# Reading a minibinder's interface with a STAS-like domain

The surface this binder covers is made of two neighbouring loops and the helix ends around them, and it mixes hydrophobic side chains, exposed backbone and a few charges. It belongs to a STAS-like domain-containing protein from Actinomycetes. The binder is a 65-residue, three-helix miniprotein.

Target sequence: MEPILFDVVQLGQFPATRSRGREGRDRLEDKLVGKQRIDLTIDFTGVNAMTISFADEFLGKFLSTFDTEKFEATVKLAGLNAENFEAVEICLERRDTPAAVVNPDGSLTLVGDRILADTFAAIPQGKEFKANDVADALDLSAQNANNRLKRLATAGALRKTRSSAPSRGGKEFVYTVVTADVPDGQGLVDS

Starting binder: SRAEELRELFRFARYVATRDKEIGERYERAMAEILELLEEEGFSEENKDEIYNRAVEIVDRYVGL

The predicted pose of the binder on its target:
């Protein structure tokens, strides 16, 4: 997977307007042109505060329209202070658009949907798993577990791969949680 | 709405002034010019998008990126 880092602070320490949000979303989309099999990190480090309008136009609209399946992408948000985390929560809940967030301690949480957040919290990081493992762990039907994992993969919170040796005929997918690793910005800041 | 976005912008400018004096002062100067724009042109359904776009230009001029 190719790591891609978008530094939101290029849009300002206090971005406020939908115009600034749209400019940021355009820059992010341009960075993805022609890419596949990517791990996208949207890094809010250095953004001191932002309006809900900026967060929605930049992030809400991007996440609700980004085709993770086409790009074979994972997506995570990073560098959110507590106030900006709240702004993101509001925007994503309003759009019913879940997203993975890297916490300051390096753990991952999912925002934007409470059921998916609870499901995501039950999945061990750094470990391959199948829908049946989640169904067993949470006492869900196989269909319910598959539906939740499909939504998490669409959000970019899981990477999905096809099993090379299906045990019972038909296709069986193997999942991993999006990496919590945030790319080092040293190589990106050298102009 | 554009009216709600303008109110949010004024509220945010006051908040920024509590966090950063230099950037906060730039926002406050931008808000003062936007208030002059609103007094001169009004704010209606017919001109709301034009007024908002001009307000954004004012913010960009004082605050930058």
């Amino acid at each position: 997977m190719e790591p891609i880092l978008f530094d939101v602070v290029q849009l300002g320490q206090f971005p406020a307007t939908r115009s600034r949000g749209r400019e940021g979303r355009d820059r992010l989309e341009d960075k993805l042109v022609g890419k596949q099999r990517i791990d996208l990190t949207i890094d809010f480090t250095g953004v001191n505060a932002m309006t809900i309008s900026f967060a929605d136009e930049f992030l809400g609209k991007f996440l609700s329209t980004f085709d993770t399946e086409k790009f074979e992408a994972t997506v995570k948000l990073a560098g959110l202070n507590a106030e900006n985390f709240e702004a993101v929560e509001i925007c994503l809940e309003r759009r019913d658009t879940p997203a993975a967030v890297v916490n300051p301690d390096g753990s991952l949480t999912l925002v934007g949907d409470r059921i998916l957040a609870d499901t995501f919290a039950a999945i061990p990081q750094g470990k391959e798993f199948k829908a049946n493992d989640v169904a067993d762990a949470l006492d869900l039907s196989a269909q319910n577990a598959n539906n939740r994992l499909k939504r998490l993969a669409t959000a970019g919170a899981l990477r999905k791969t096809r099993s090379s040796a299906p045990s019972r005929g038909g296709k069986e997918f193997v999942y991993t949680v999006v990496t919590a690793d945030v790319p080092d910005g040293q190589g990106l800041v050298d102009s | 709405s554009r009216a709600e976005e303008l109110r949010e912008l004024f509220r945010f400018a006051r908040y920024v002034a509590t966090r950063d004096k230099e950037i906060g002062e730039r926002y406050e100067r931008a808000m003062a010019e936007i208030l002059e724009l609103l007094e001169e042109e009004g704010f209606s359904e017919e001109n709301k998008d034009e007024i908002y776009n001009r307000a954004v230009e004012i913010v960009d001029r004082y605050v930058g990126l």

Every structure and every effect on binding described here comes from computer prediction, not from laboratory measurement.

One target loop runs from Q13 to T17, followed by helical R18 to R20. The other runs from N48 to T51, with E83 nearby. Binder helix 1 lies across both loops, while helices 2 and 3 meet the first. Each variant makes one edit to the running best, which begins as the starting binder.

## Helices 1 and 2 and the turn between them

Put simply, D20V is predicted to make the binder stick to the target far less tightly. Binder D20 sits in the turn after helix 1, against target F14. With valine there, no reliable binding pose emerges. Aspartate is short and polar and often stabilises turns, so it may be shaping the binder around F14.

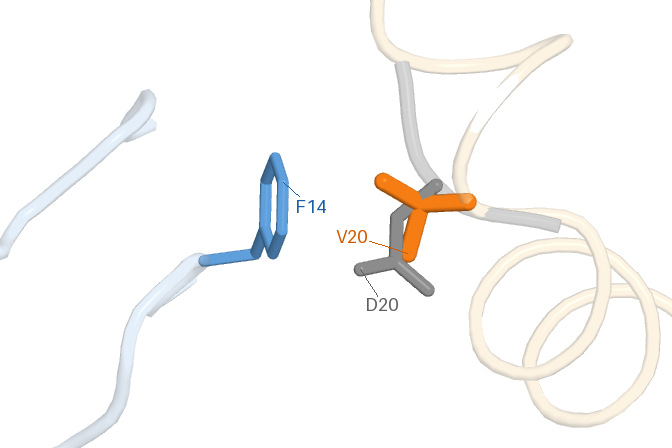
D20V, laid onto the earlier design's pose near target F14, with the old side chain gray, the new one orange and target residues blue. Throughout, dashed lines are the polar contacts of just the one model drawn; some don't hold up in repeat predictions, and the text doesn't count them.

With R19A in place, the modelled binder appears to underperform the running best by a wide margin. At the end of helix 1, binder R19 leans on target F14, hydrogen-bonds to N48 and forms a salt bridge with E83. Alanine keeps only the F14 contact, suggesting that this spot favors a long, positively charged side chain.

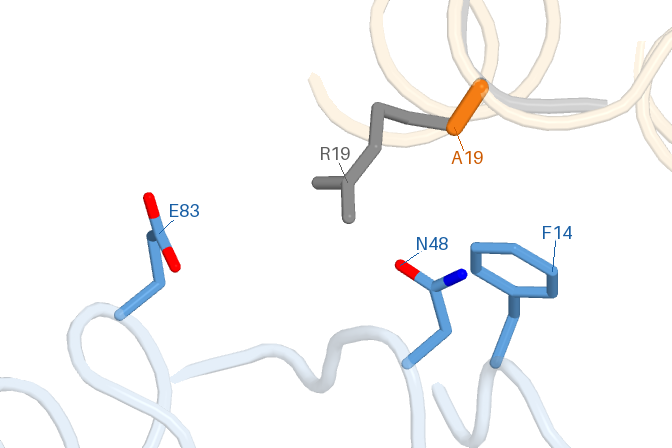
R19A with target F14, N48 and E83.

Under R2K, the predicted affinity moves upward. Neither arginine nor lysine makes lasting contact with the target from the start of helix 1, so the contacts do not explain the gain. R2K is carried forward into the running best.

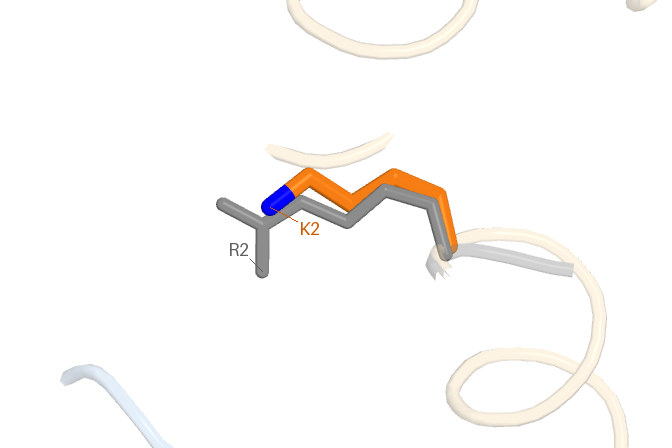
R2K, with no target residue close enough to be drawn.

With I23H applied, binding is predicted to be greatly reduced. In the running best, I23 of helix 2 rests against target Q13 and F14, whereas the histidine variant has no dependable pose. A flat, polar ring is probably a poor substitute for a branched hydrocarbon beside F14.

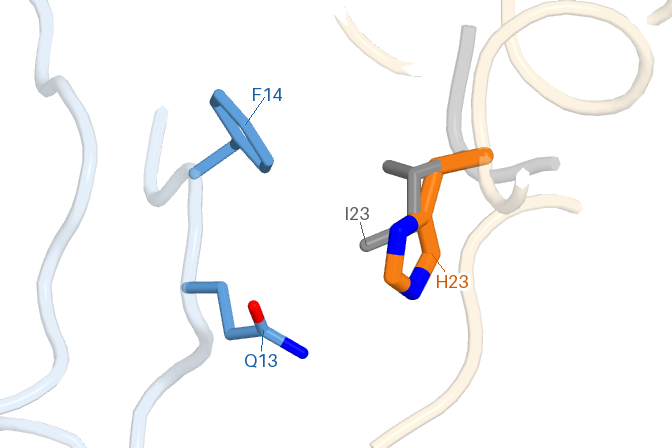
I23H, laid onto the earlier design's pose, with target Q13 and F14.

For the modelled complex, F12M is a strongly affinity-reducing change. Binder F12, midway along helix 1, bridges the target loops, touching F14 and A16 on one and A49, M50 and T51 on the other. Methionine leaves the binding mode uncertain. It too is hydrophobic, so the breadth and rigidity of the ring likely matter.

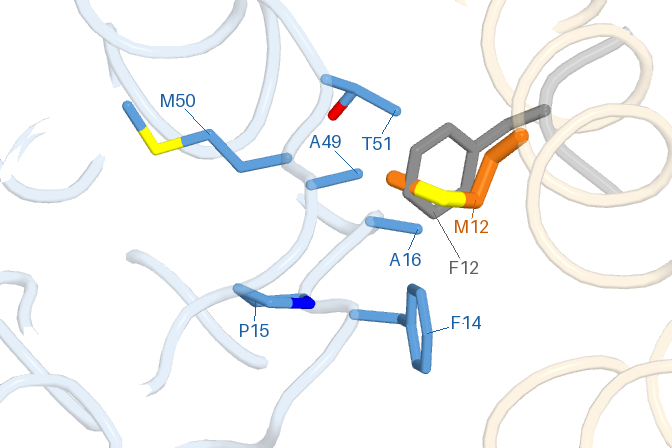
F12M with target F14, P15, A16, A49, M50 and T51.

For Y27P, the computed verdict is a severely impaired binder. Binder Y27, in helix 2, hydrogen-bonds to the backbone of target F14 and lies against A16. No convincing pose is found with proline, which cannot supply that bond and tends to break helices. Either effect could be responsible.

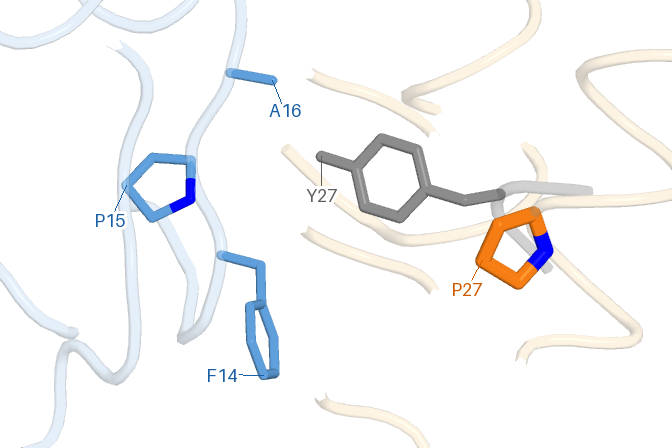
Y27P, laid onto the earlier design's pose, with target F14, P15 and A16.

In short, L9T is expected to make the binder hold the target much less tightly. Binder L9 reaches from helix 1 to target A16, and the threonine variant cannot be placed with confidence. Shorter, more polar and less suited to a helix, threonine probably covers that small hydrophobic patch poorly.

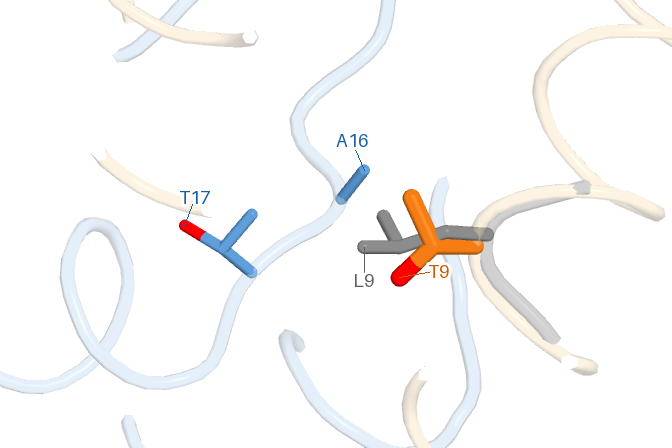
L9T, laid onto the earlier design's pose, with target A16 and T17.

## The tail and the front of helix 1

With L65A in place, the binder is predicted to outbind the running best. Leucine at the binder's C-terminus rests on target Q10 and L11. With alanine, this residue instead uses its backbone to hydrogen-bond with the backbone of target A16 and T17, and with the T17 side chain.

Binder V59 also comes to touch target T17, and the backbone of binder G64 bonds to target R20. Binder E5 loses its close packing with target R18. The smaller side chain seems to let the tail settle against the target loop, and L65A joins R2K in the running best.

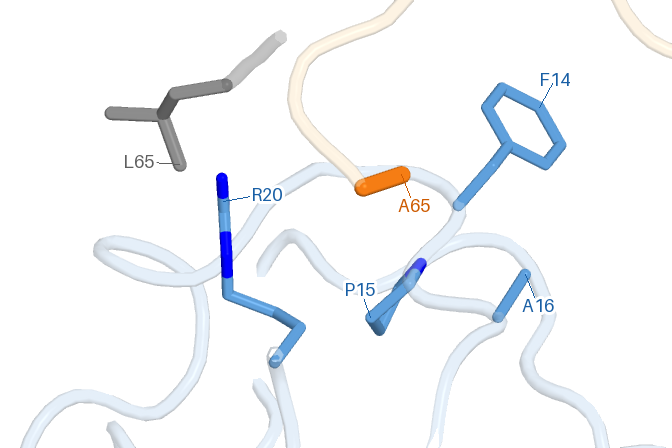
L65A, with the old binder laid onto the new pose, near target F14, P15, A16 and R20.

Under E8N, the computed affinity falls steeply. From helix 1, binder E8 lies on target T51 and hydrogen-bonds to the backbone of I52 and S53 and to the S53 side chain. A carboxylate suits the exposed backbone NH groups at the start of a helix. Asparagine, shorter and uncharged, presumably cannot fill that role. It makes no persistent contact, and binder L9 also slips off target A16.

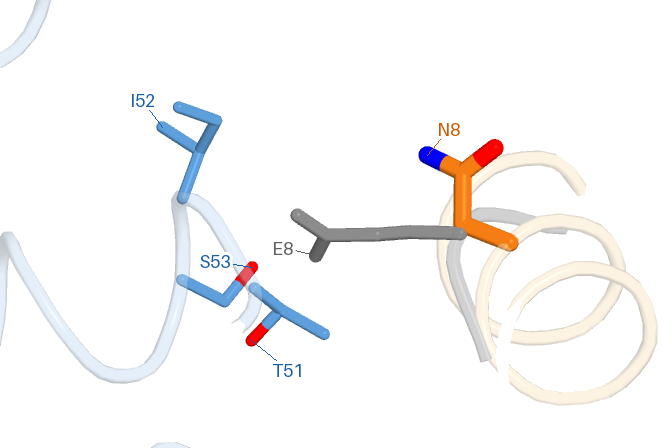
E8N with target T51, I52 and S53.

## The rim around target F14

With D20W applied, modelled binding is sharply reduced. Tryptophan keeps aspartate's contact with target F14 and adds N48 and A49, while binder E5 regains its packing with target R18. However, binder Y15 loses target A49, and binder R19 loses both its contact with target F14 and its bond to N48. The large ring appears to crowd out its neighbours and, like valine, may suit the turn poorly.

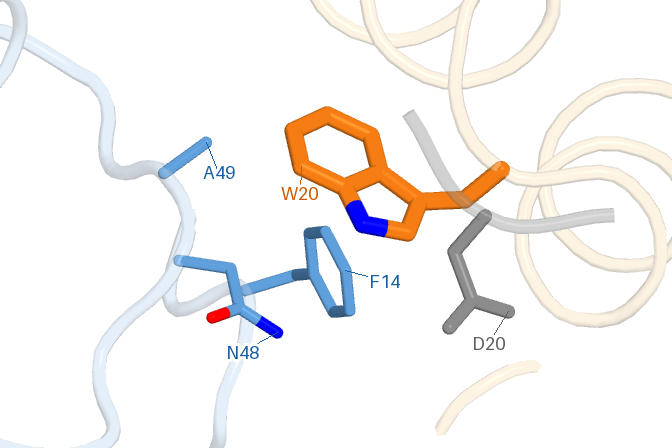
D20W with target F14, N48 and A49.

I23V is an affinity-reducing change in the predicted complex. Valine, one carbon shorter than isoleucine, still meets target F14 but no longer reaches Q13. Binder E5 packs against target R18 again, but binder V59 leaves target T17 and binder G64 loses its bond to target R20. The penalty is milder than with histidine, which suggests that both hydrophobic character and length count here.

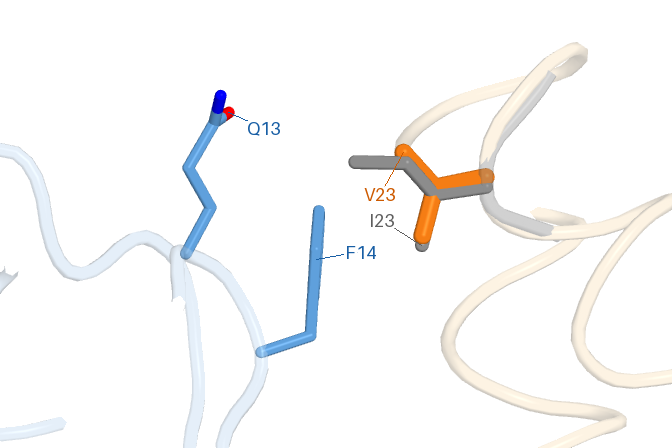
I23V with target Q13 and F14.

## The flanks of the interface

The verdict on G64P is a predicted improvement. Glycine in the binder's tail hydrogen-bonds through its backbone to target R20, which proline only grazes. Elsewhere, binder D60 in helix 3 now packs against and hydrogen-bonds to target T17, and binder E5 closes in on target R18. Proline may stiffen the tail in a shape that seats helix 3 better. G64P is kept alongside R2K and L65A.

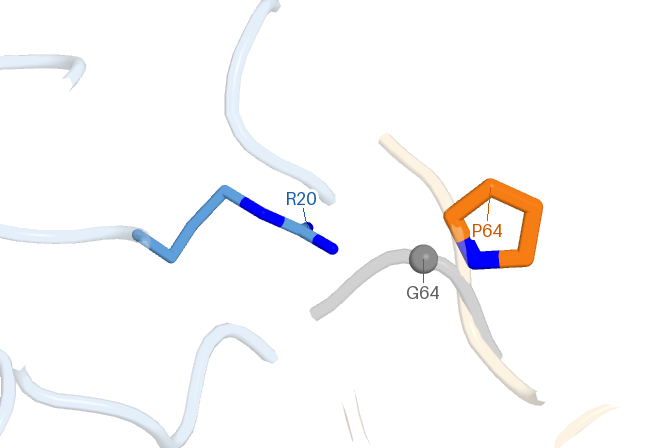
G64P with target R20.

Put simply, R19K is predicted to leave the binder sticking about as tightly as before. Lysine stays on target F14 but lacks arginine's hydrogen bond to N48 and salt bridge with E83. Alanine lacked these too and fared far worse, so length or positive charge may matter more than those particular bonds. The running best keeps arginine.

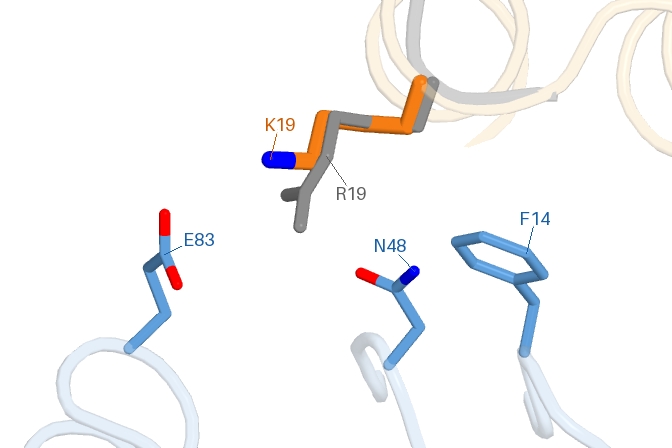
R19K with target F14, N48 and E83.

With E5S in place, the modelled binder appears to underperform the running best. Binder E5, early in helix 1, lies against target R18 and forms a salt bridge with it. Serine, short and neutral, makes no lasting contact, and the binder takes a different pose. The charge pair plausibly helps to position this end of the helix.

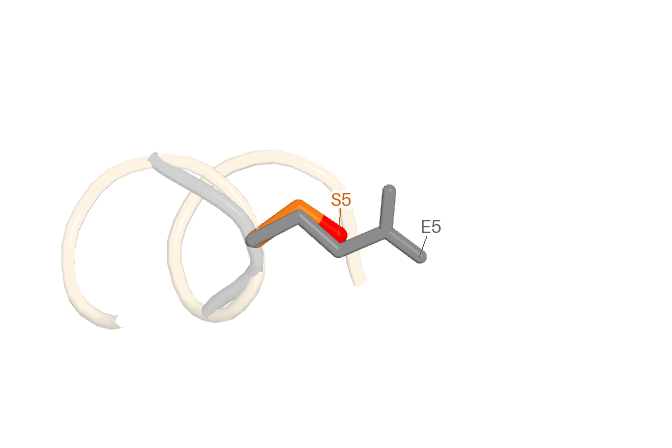
E5S, with the old binder laid onto the new pose and no target residue close enough to be drawn.

Under D20E, the predicted affinity drops a long way. Glutamate keeps the charge and adds just one carbon, yet the contact with target F14 disappears and the pose changes. Taken with valine and tryptophan, this suggests that the turn depends on aspartate's particular size and shape.

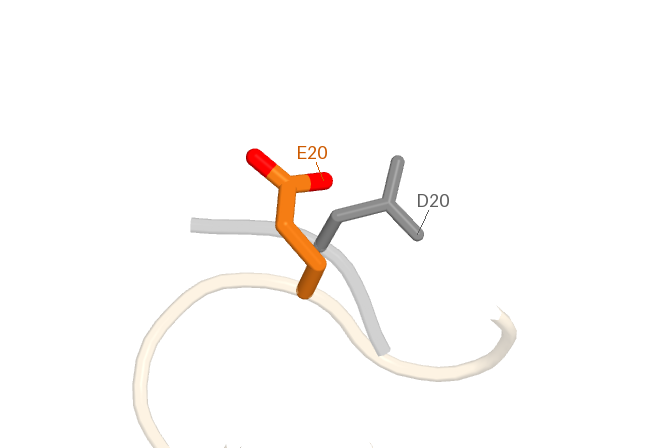
D20E, with the old binder laid onto the new pose and no target residue close enough to be drawn.

## What the target wants

The best design overall carries R2K+G64P+L65A. It is predicted to bind far better than the starting binder, with a confidently modelled interface. Its tail now bonds to target R20 through the backbone of binder V63, while binder A65 rests on target L11 and R20.

Final binder: SKAEELRELFRFARYVATRDKEIGERYERAMAEILELLEEEGFSEENKDEIYNRAVEIVDRYVPA

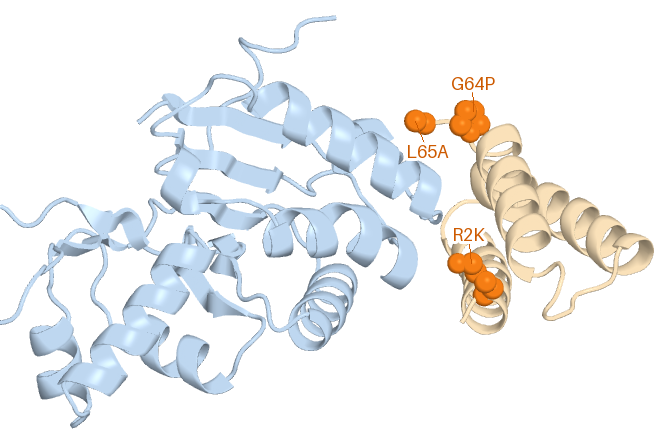
The final complex, with the target pale blue, the binder pale orange and the side chains that differ from the start as orange spheres.

The predictions favor a well-fitted hydrophobic centre over target F14 and A16. In the binder, that means an aromatic ring at 12, leucine at 9, isoleucine at 23 and tyrosine at 27, which also bonds to the target backbone. Around this centre, they favor glutamate at 8 for the target helix beginning at I52, glutamate at 5 opposite target R18, arginine or lysine at 19, and aspartate at 20. Near target T17 and R20, they favor a compact tail ending in proline and alanine. Lysine at binder position 2 is also preferred, for no reason visible in the contacts.

The predictions argue against shrinking the central hydrophobic side chains or making them polar, putting proline at 27, and swapping the charged residues at 5, 8 and 19 for short neutral ones. They also disfavor replacing binder D20, even with a close relative or a larger residue that touches more of the target.